# A nanobody against thiamine-binding protein: what each mutation did

A phenylalanine stands out on one helix of this target, its ring offered to whatever docks there. Oily neighbors surround it, and beyond them lies a rim crowded with acidic side chains. The target is a bacterial thiamine-binding protein, and the binder is a nanobody that must satisfy both the oily helix and the acidic rim. Structures and rankings alike came from computation, in which a model scored predicted interfaces; nothing was measured.

Target sequence: MNHISKAYQYFLFDFCLIKERIPMLAHIQFIPVGTGEELKELIAKTVDIIEKTELDYQLTSMGTLVEGEWDEIMALVRKCHDTLFEQANRIVTSIVLDDRKDAKNRLKGKVLEVEYALGRSLKTAGLT

Starting nanobody: QVQLQESGGGLVQAGGSLRLSCAASGRTRYVRAMAWFRQTPGKEREFVAAIHLKSGDTLYADSVKGRLTISRGNAKNTVSLQMNVLKPDDTAVYYCAAYSLRRSGIDVYWGQGTQVTVSS

Modelled complex:
């Protein structure tokens, strides 16, 4: 039975959280203008680019949700634009960002979920 | 999935040195930190050292400060543990851990461990 010291479990959560934000969630919609019949192929090219980033993503009927850092999201958008401009002369792009500064309270909730699943309390004083 | 491979364990005399390495592979995009733990039979795993991969900031257990050094390796998502002035009390299985941060929370991945034995 492999147990991590309870003190060091929360300690490593703190260490990770102090240096990091939760990755951003971006909703991205590319609208190439004046492409006619080629729209489907152009959209498929953007999905291929997103897939190759290895970022977590989800296709929706209104665009794509992507989880990543600021620079990763913006580099992805630029690459999609460069690719789309090979066939389109104008692109309207909508980007909505859900970006949160303080991840610490959310991860404290996750520690409590682990305590419930284990059926015992963990020392979490360092997370307060 | 993240897979971790430790290497560098072995037998060494007290006062000697060893260098452990750990490489993370697979879906490592969201890995933010890596750490070393150690375990002796009948005890819980004990934290040894951690490093934040982007900043290079480190953290050590009090029992190992000044003797053990965690650093980022030359290869991406690789860390090492330089172990100096080893004592019999340092005998343990050393485990590498990787910490992935996503919107769903923190996931922790573990290696299989490597044995370090320090003889008197």
């Amino acid at each position: 039975m492999n147990h991590i010291s309870k003190a060091y479990q929360y300690f490593l959560f703190d260490f990770c959280l102090i240096k990091e934000r939760i990755p951003m969630l971006a909703h991205i919609q590319f609208i190439p203008v004046g492409t006619g019949e080629e729209l489907k192929e152009l959209i498929a090219k953007t999905v291929d680019i997103i897939e190759k980033t290895e970022l977590d993503y989800q296709l929706t009927s209104m665009g794509t949700l992507v989880e990543g850092e600021w620079d990763e999201i913006m580099a992805l958008v630029r690459k999609c634009h460069d690719t789309l401009f090979e066939q389109a002369n104008r692109i309207v792009t909508s980007i909505v960002l859900d970006d949160r500064k303080d991840a610490k309270n959310r991860l404290k909730g996750k520690v409590l979920e682990v305590e419930y699943a284990l059926g015992r309390s963990l020392k979490t004083a360092g997370l307060t | 999935q993240v897979q971790l491979q430790e290497s560098g364990g072995g037998l060494v005399q007290a006062g000697g040195s060893l260098r452990l390495s750990c490489a993370a592979s697979g879906r490592t995009r969201y890995v933010r930190a890596m750490a070393w733990f150690r375990q002796t039979p009948g005890k819980e795993r004990e934290f040894v050292a951690a490093i934040h991969l982007k900043s290079g900031d480190t953290l050590y257990a009090d029992s190992v400060k000044g003797r053990l050094t965690i650093s980022r390796g030359n290869a991406k998502n690789t860390v090492s543990l330089q172990m100096n002035v080893l004592k019999p009390d340092d005998t343990a299985v050393y485990y590498c851990a990787a910490y992935s941060l996503r919107r769903s929370g923190i996931d922790v991945y573990w290696g299989q461990g490597t044995q370090v034995t320090v003889s008197s």

Residues are numbered sequentially along each chain as shown, not by an antibody scheme. The phenylalanine is the target's Phe15, with Phe11, Leu12, Phe13, Cys16 and Leu17 nearby. The acidic rim includes Glu20, Glu51, Asp56, Glu67, Glu69, Glu72 and Asp98. In the starting model, the binder's Ala33, Ala50, His52 and Leu59 packed against Phe15, while its arginines reached for the acids. The starting design was the first incumbent.

## 1. Valine in place of Leu59, serine in place of Arg102

The first round joined a CDR2 mutation, valine in place of Leu59, to a CDR3 mutation, serine in place of Arg102. The pair ranked lower than the incumbent, which stayed. Leu59 had packed on the target's Phe15, and Arg102 had formed a salt bridge with Asp56. The model gave no reliable placement for either new side chain. Serine carries no charge to offer Asp56, a likely part of the loss, but valine's share could not be separated.

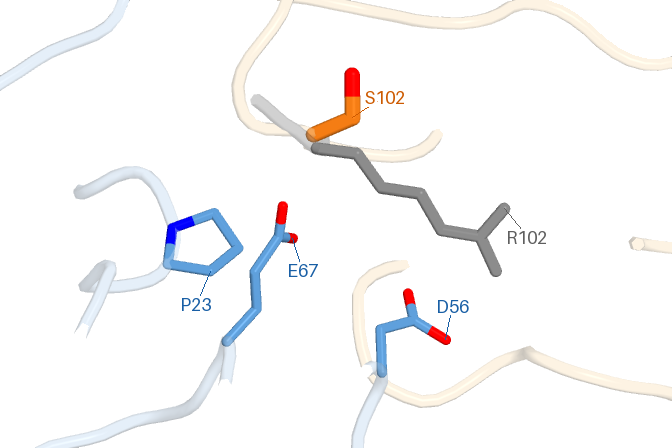
Close-up of serine in place of the binder's Arg102, with the old side chain in gray, the new one in orange, and the target's Pro23, Asp56 and Glu67 in blue. Dashes in these pictures mark polar contacts in a single prediction; the text goes by what most predictions agree on, which may be fewer bonds.

## 2. Asparagine in place of Tyr30, tryptophan in place of Ser104

Asparagine in place of Tyr30, in CDR1, was tried with tryptophan in place of Ser104, in CDR3. The modelled interface deteriorated badly, and the incumbent stayed. Tyr30 had packed on the target's Pro23, Asp56 and Glu67, and its side chain had hydrogen-bonded to the backbone of the last two. Ser104 had only grazed Arg106 and Lys110. The new contacts could not be read with confidence. Asparagine is much shorter than tyrosine and may not have reached as far, though the bulky tryptophan was an equal suspect.

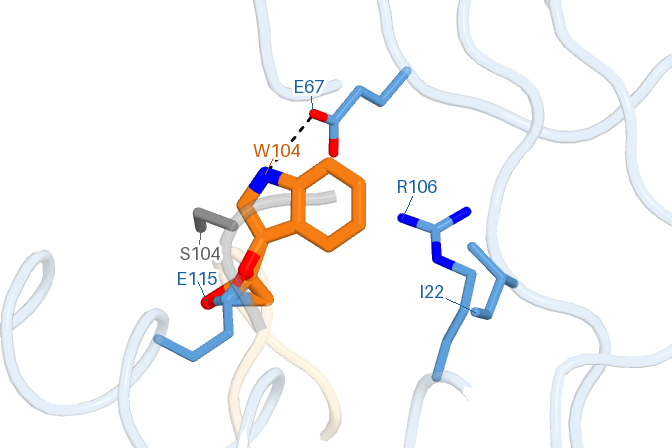
Close-up of tryptophan in place of the binder's Ser104, near the target's Ile22, Glu67, Arg106 and Glu115.

## 3. Phenylalanine in place of Tyr30 and of Leu59

This round put phenylalanine in place of Tyr30 in CDR1 and in place of Leu59 in CDR2. Together they were predicted to bind worse than the incumbent, which was kept. Phenylalanine keeps tyrosine's ring but lacks its hydroxyl, so it could not have made the side-chain hydrogen bonds to the backbone of the target's Asp56 and Glu67. That probably hurt. Leu59 had packed on Phe15, and whether a larger ring fitted there was unclear, since neither new side chain was placed reliably.

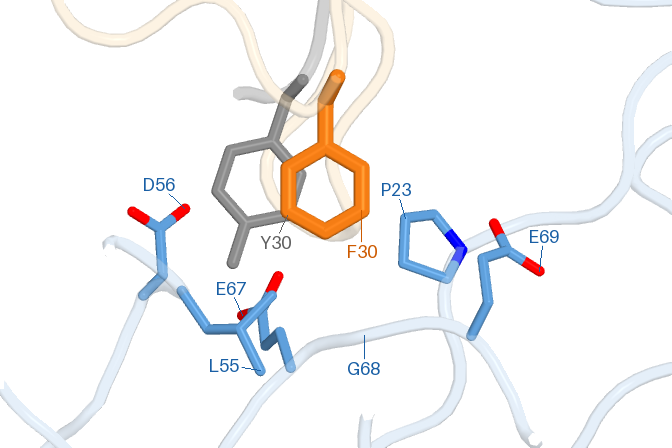
Close-up of phenylalanine in place of the binder's Tyr30, with the target's Pro23, Leu55, Asp56, Glu67, Gly68 and Glu69.

## 4. Tryptophan in place of Tyr30, tyrosine in place of Leu101 and of Ser104

Three mutations came together: tryptophan in place of Tyr30 in CDR1, and tyrosine in place of both Leu101 and Ser104 in CDR3. The triple ranked far lower, leaving the incumbent in place. Tyr30 had held the target's Pro23, Asp56 and Glu67, Leu101 had packed on Glu20, and Ser104 had made only glancing contact. None of the replacements had a dependable modelled position. Added bulk may have crowded the interface, but the round could not say at which residue.

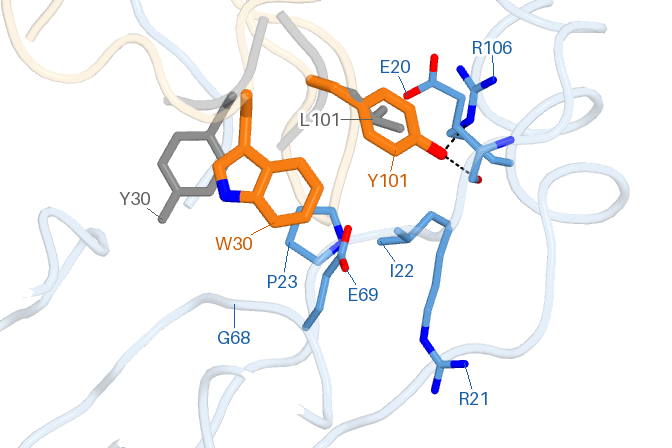
Close-up of tryptophan in place of Tyr30 and tyrosine in place of Leu101 on the binder, with the target's Glu20, Arg21, Ile22, Pro23, Gly68, Glu69 and Arg106.

## 5. Asparagine in place of Arg29, aspartate in place of Arg103

Asparagine in place of Arg29, in CDR1, was paired with aspartate in place of Arg103, in CDR3. The pair was predicted to impair binding, and the incumbent stood. Arg29 had packed on the target's Leu55 and formed a salt bridge with Glu72. Arg103 had been busier, packing on Ile22, Pro23, Leu25 and Glu67 and forming a salt bridge with Asp98. The new contacts were not resolved with confidence. Aspartate would have set a negative charge beside Glu67 and Asp98, so repulsion is a reasonable inference.

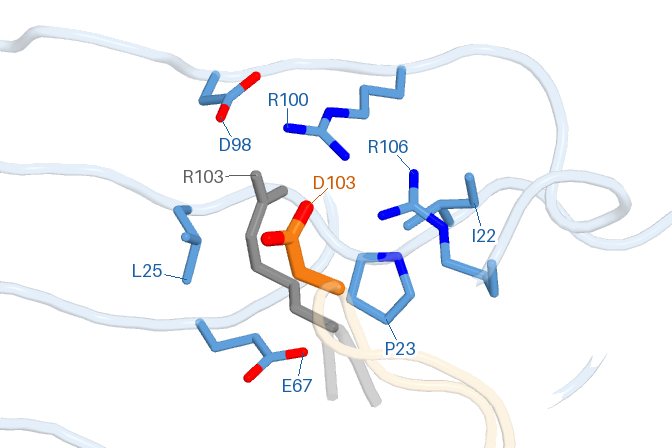
Close-up of aspartate in place of the binder's Arg103, with the target's Ile22, Pro23, Leu25, Glu67, Asp98, Arg100 and Arg106.

## 6. Tyrosine in place of Arg103

Here tyrosine in place of Arg103, in CDR3, was tried alone. It ranked higher and became the new incumbent. The salt bridge with the target's Asp98 was gone, as was packing on Ile22 and Pro23. In exchange, Tyr103 packed on Leu25, Glu67, Asp98 and Arg100 and hydrogen-bonded to the last two, while its backbone kept its bonds to Glu67 and Arg106. The neighboring Arg102 also gained a salt bridge with Glu67. A side chain both aromatic and polar seemed to suit this mixed patch.

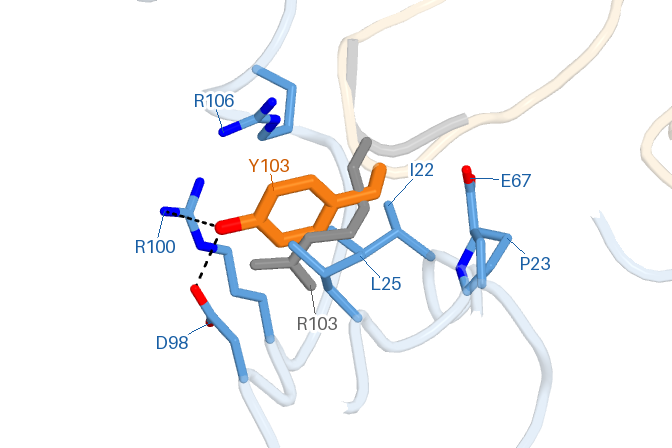
Close-up of tyrosine in place of the binder's Arg103, with the target's Ile22, Pro23, Leu25, Glu67, Asp98, Arg100 and Arg106.

## 7. Leucine in place of Ile106, isoleucine in place of Val108

Two conservative CDR3 mutations followed, leucine in place of Ile106 and isoleucine in place of Val108. The result ranked about level with the incumbent, which was retained. Ile106 had packed on the target's Phe13 and Leu17; leucine kept only Phe13. Val108 had brushed Ile4, and isoleucine had no lasting contact. The swaps exchanged one oily side chain for another of similar size, which may be why little changed.

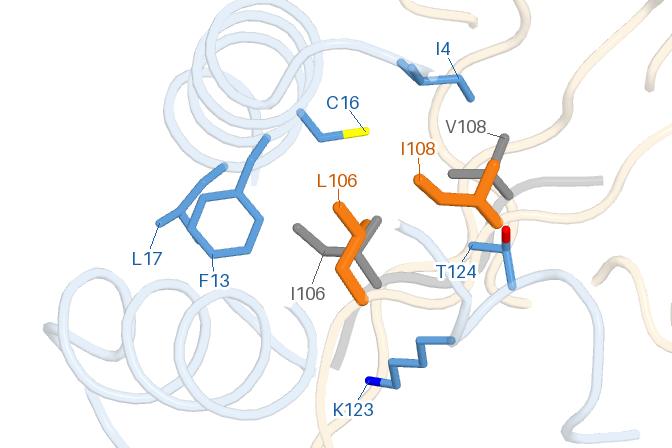
Close-up of leucine in place of Ile106 and isoleucine in place of Val108 on the binder, with the target's Ile4, Phe13, Cys16, Leu17, Lys123 and Thr124.

## 8. Arginine in place of Lys54, phenylalanine in place of Tyr99 and of Asp107

This round combined arginine in place of Lys54, in CDR2, with phenylalanine in place of Tyr99 and of Asp107, both in CDR3. The modelled interface improved, and the triple became the incumbent. Lys54 had made no steady contact, whereas Arg54 packed on the target's Glu20 and formed salt bridges with Glu20 and Glu69. Phe99 kept Tyr99's packing on Leu12 and added Cys16. Position 107 had no steady contact before or after. The new charge pairing at 54 was the clearest gain, but the round did not isolate it.

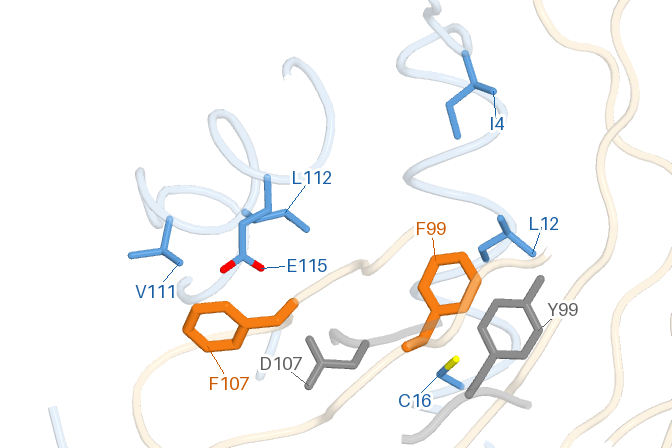
Close-up of phenylalanine in place of Tyr99 and of Asp107 on the binder, with the target's Ile4, Leu12, Cys16, Val111, Leu112 and Glu115.

## 9. Isoleucine in place of Ala50

Isoleucine in place of Ala50, in CDR2, was tested by itself. Its predicted binding was essentially unchanged, so the incumbent stayed. Ala50 had packed on the target's Phe15; the larger isoleucine reached Leu12 as well. Elsewhere the binder's Leu101 lost its packing on Leu17, and Arg45 traded Asn2 for His3. The extra oily contact may simply have been offset.

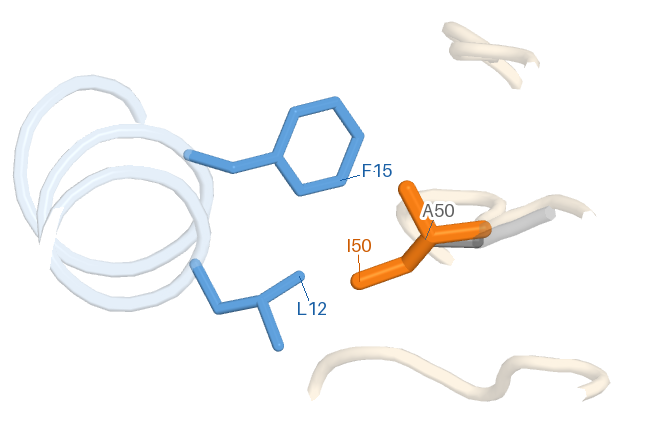
Close-up of isoleucine in place of the binder's Ala50, with the target's Leu12 and Phe15.

## 10. Tyrosine in place of His52

Tyrosine in place of His52, also in CDR2, was another single mutation. It ranked on a par with the incumbent and was not carried forward. His52 had packed on the target's Phe15 and Lys19 and hydrogen-bonded to Glu20. Tyr52 touched more, packing on Phe11, Asp14, Phe15, Lys19 and Glu20, with hydrogen bonds to Asp14 and the backbone of Phe15. But the pose shifted, and the binder's Phe37 lost Ile4 and Leu12 while gaining Tyr8. Local gains and distant losses may have cancelled.

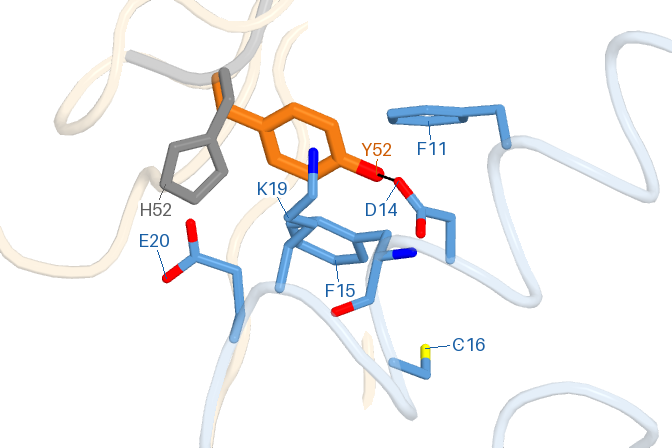
Close-up of tyrosine in place of the binder's His52, with the target's Phe11, Asp14, Phe15, Cys16, Lys19 and Glu20.

## 11. Leucine in place of Arg29, arginine in place of Tyr30, phenylalanine in place of Leu101

Two CDR1 mutations, leucine in place of Arg29 and arginine in place of Tyr30, were joined by phenylalanine in place of Leu101 in CDR3. The triple ranked lower, and the incumbent held. Leu29 packed on the target's Glu54 and Leu55, giving up the salt bridge with Glu72. Arg30 formed salt bridges with Glu69 and Glu72. Phe101 kept Leu101's contacts with Leu17 and Glu20 and added Cys16. The pose shifted, but these contacts look favorable and do not explain the poorer ranking.

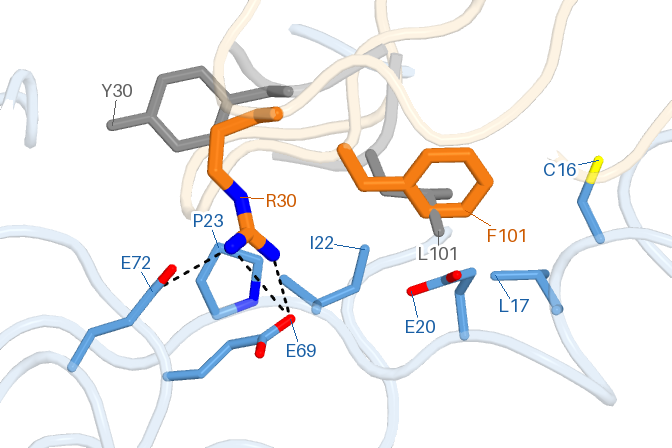
Close-up of arginine in place of Tyr30 and phenylalanine in place of Leu101 on the binder, with the target's Cys16, Leu17, Glu20, Ile22, Pro23, Glu69 and Glu72.

## 12. Serine in place of Arg54, lysine in place of Arg102

Serine in place of Arg54, in CDR2, was combined with lysine in place of Arg102, in CDR3. The pair was predicted to bind worse, so the incumbent remained. Ser54 kept a hydrogen bond to the target's Glu20 but lost the salt bridges with Glu20 and Glu69. Lys102 still paired with Asp56 and Glu67. The charge missing at 54 was the likelier cause, though lysine's part stayed open.

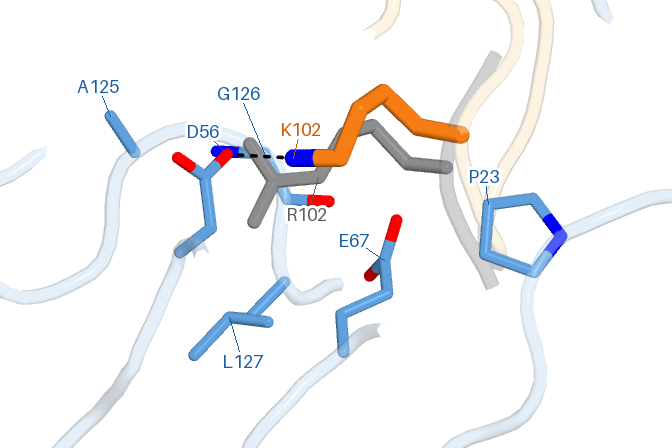
Close-up of lysine in place of the binder's Arg102, with the target's Pro23, Asp56, Glu67, Ala125, Gly126 and Leu127.

## 13. Tyrosine in place of Arg102

Position 102 was then changed alone, to tyrosine. This mutation was predicted to impair binding, and the incumbent was kept. Arg102 had formed salt bridges with the target's Asp56 and Glu67; Tyr102 merely skimmed those residues along with Ile22 and Pro23. The binder's His52 and Asp57 also lost their packing on Lys19. Tyrosine has no positive charge to answer the two acids, which probably accounts for much of the drop.

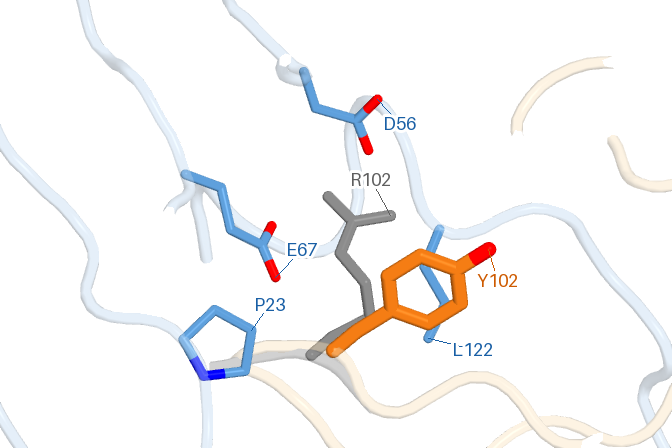
Close-up of tyrosine in place of the binder's Arg102, with the target's Pro23, Asp56, Glu67 and Leu122.

## 14. Leucine in place of Arg29, arginine in place of Tyr30

The CDR1 pair of round 11, leucine in place of Arg29 and arginine in place of Tyr30, returned with Leu101 left intact. It ranked higher and became the incumbent. Leu29 packed on the target's Glu54 and Leu55. Arg30 packed on Pro23, formed a salt bridge with Glu69, and hydrogen-bonded through its side chain to the backbone of Arg21. The pose shifted, and the binder's Arg27 moved its salt bridge from Asp56 to Glu51. Arginine's charge probably suited this acidic rim. Since round 11 had started from the same incumbent, the comparison laid its poorer result on Phe101.

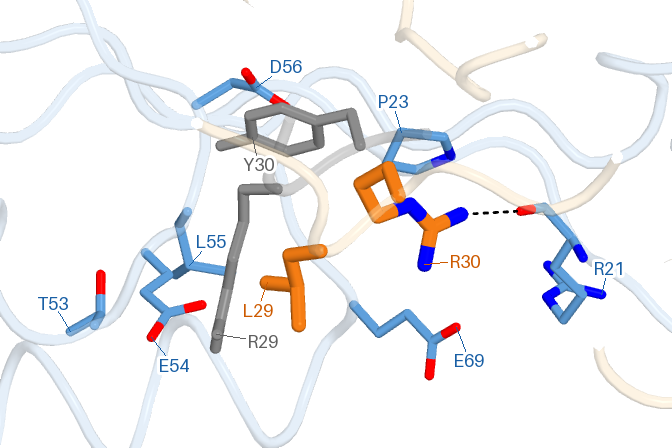
Close-up of leucine in place of Arg29 and arginine in place of Tyr30 on the binder, with the target's Arg21, Pro23, Thr53, Glu54, Leu55, Asp56 and Glu69.

## 15. Lysine in place of Tyr103

Lysine in place of Tyr103, in CDR3, was tried alone. The modelled interface deteriorated, and the incumbent stayed. Tyr103 had packed on the target's Met24, Leu25, Glu67 and Asp98 and hydrogen-bonded to Asp98. Lys103 kept Leu25, Glu67 and the backbone hydrogen bond to Glu67, but lost Met24 and Asp98. Lysine has no aromatic ring, and its charge apparently did not make up for that.

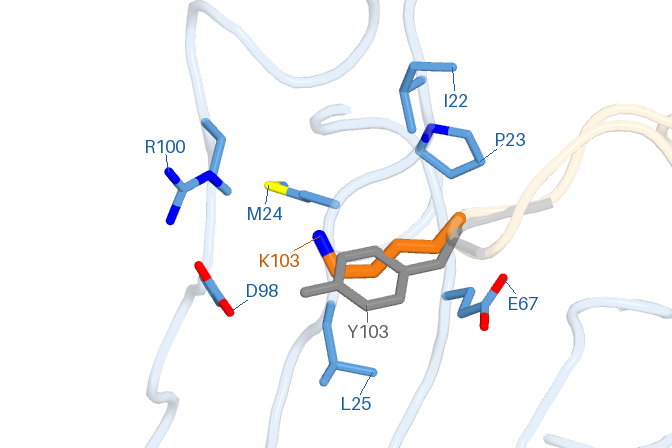
Close-up of lysine in place of the binder's Tyr103, with the target's Ile22, Pro23, Met24, Leu25, Glu67, Asp98 and Arg100.

## 16. Serine in place of Asp57, tyrosine in place of Thr58

Two neighboring CDR2 mutations, serine in place of Asp57 and tyrosine in place of Thr58, came next. Together they were predicted to improve binding and became the incumbent. Yet position 57 only skirted the target's Phe15 and Ile18, and position 58 only Phe15, both before and after. Elsewhere the binder's Phe37 gained Tyr8 and Phe99 gained Val111. The direct contacts do not explain the gain.

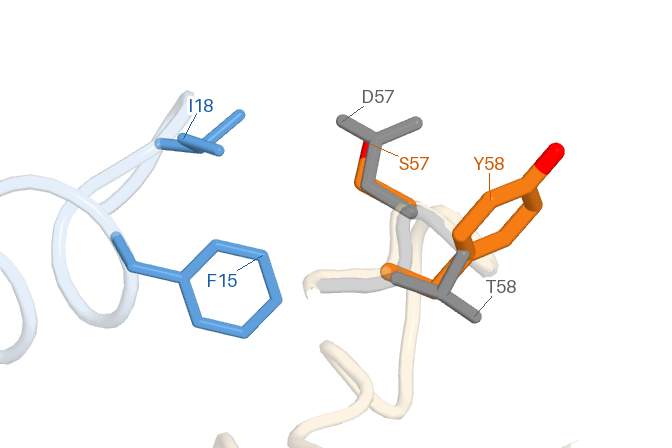
Close-up of serine in place of Asp57 and tyrosine in place of Thr58 on the binder, with the target's Phe15 and Ile18.

## 17. Valine in place of Ala33, phenylalanine in place of Leu101

Valine in place of Ala33, in CDR1, was paired with phenylalanine in place of Leu101, in CDR3. The pair ranked far lower, and the incumbent stood. Val33 kept the target's Phe15 and added Cys16. Phe101 lost Leu17 but touched Cys16, Glu20, Arg21 and Ile22. The pose shifted, and the binder's Arg27 gave up Glu51 and Glu54 for Asp56. Extra bulk at two positions may have forced that shift, though the round did not show which mattered more.

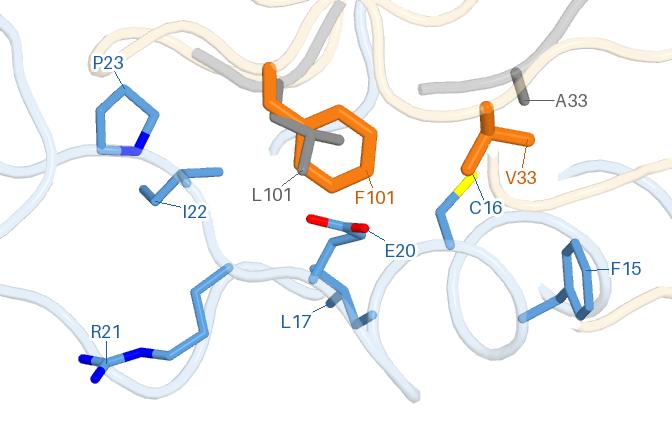
Close-up of valine in place of Ala33 and phenylalanine in place of Leu101 on the binder, with the target's Phe15, Cys16, Leu17, Glu20, Arg21, Ile22 and Pro23.

## The best design

The best design overall was the one reached in round 16, which ranked far higher than the start. It carried Leu29, Arg30, Arg54, Ser57, Tyr58, Phe99, Tyr103 and Phe107.

Best nanobody: QVQLQESGGGLVQAGGSLRLSCAASGRTLRVRAMAWFRQTPGKEREFVAAIHLRSGSYLYADSVKGRLTISRGNAKNTVSLQMNVLKPDDTAVYYCAAFSLRYSGIFVYWGQGTQVTVSS

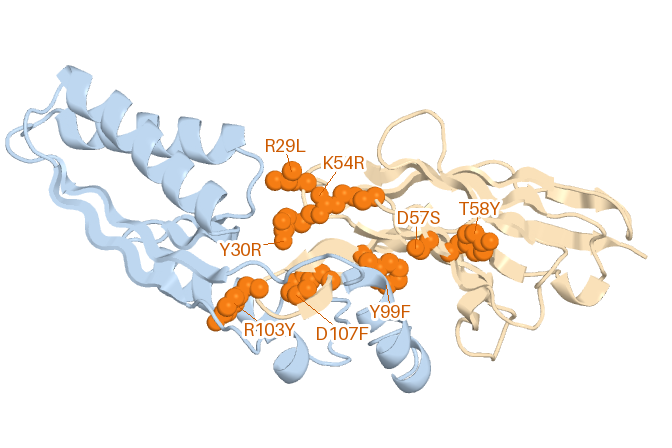
The whole final complex, with the target in pale blue, the binder in pale orange, and the side chains that differ from the start as orange spheres.

## What this target wants from a binder

The predictions favored positive charge against the acidic rim, placed with care. Arg102 was the best supported case: tyrosine alone there ranked lower, and serine and lysine each appeared in losing pairs. Arg54, facing Glu20 and Glu69, arrived in a winning triple, and serine there belonged to a losing pair. Arg30 helped only as part of a pair with Leu29, so their separate shares are unknown.

Charge was not the answer everywhere. At 103, tyrosine outranked both arginine and lysine in single changes, and aspartate fell in a losing pair. The predictions favored an aromatic side chain that can also hydrogen-bond beside Leu25, Glu67 and Asp98.

Against the oily helix, modest side chains served well. Leu101 is worth keeping: phenylalanine there turned a winning pair into a losing triple, and it appeared in another heavy loss. Ala33 and Leu59 are also safer left alone, though their replacements were never tested singly. Positions 50 and 52 were tolerant, with isoleucine and tyrosine changing little. Phe99 packed well on the helix, but its own contribution was not isolated.

The main things to avoid are negative charge at 103, loss of the arginine at 102, and added bulk at 101. Large aromatics at 104 also look risky, since both rounds that included one fell far, though always in company with other mutations.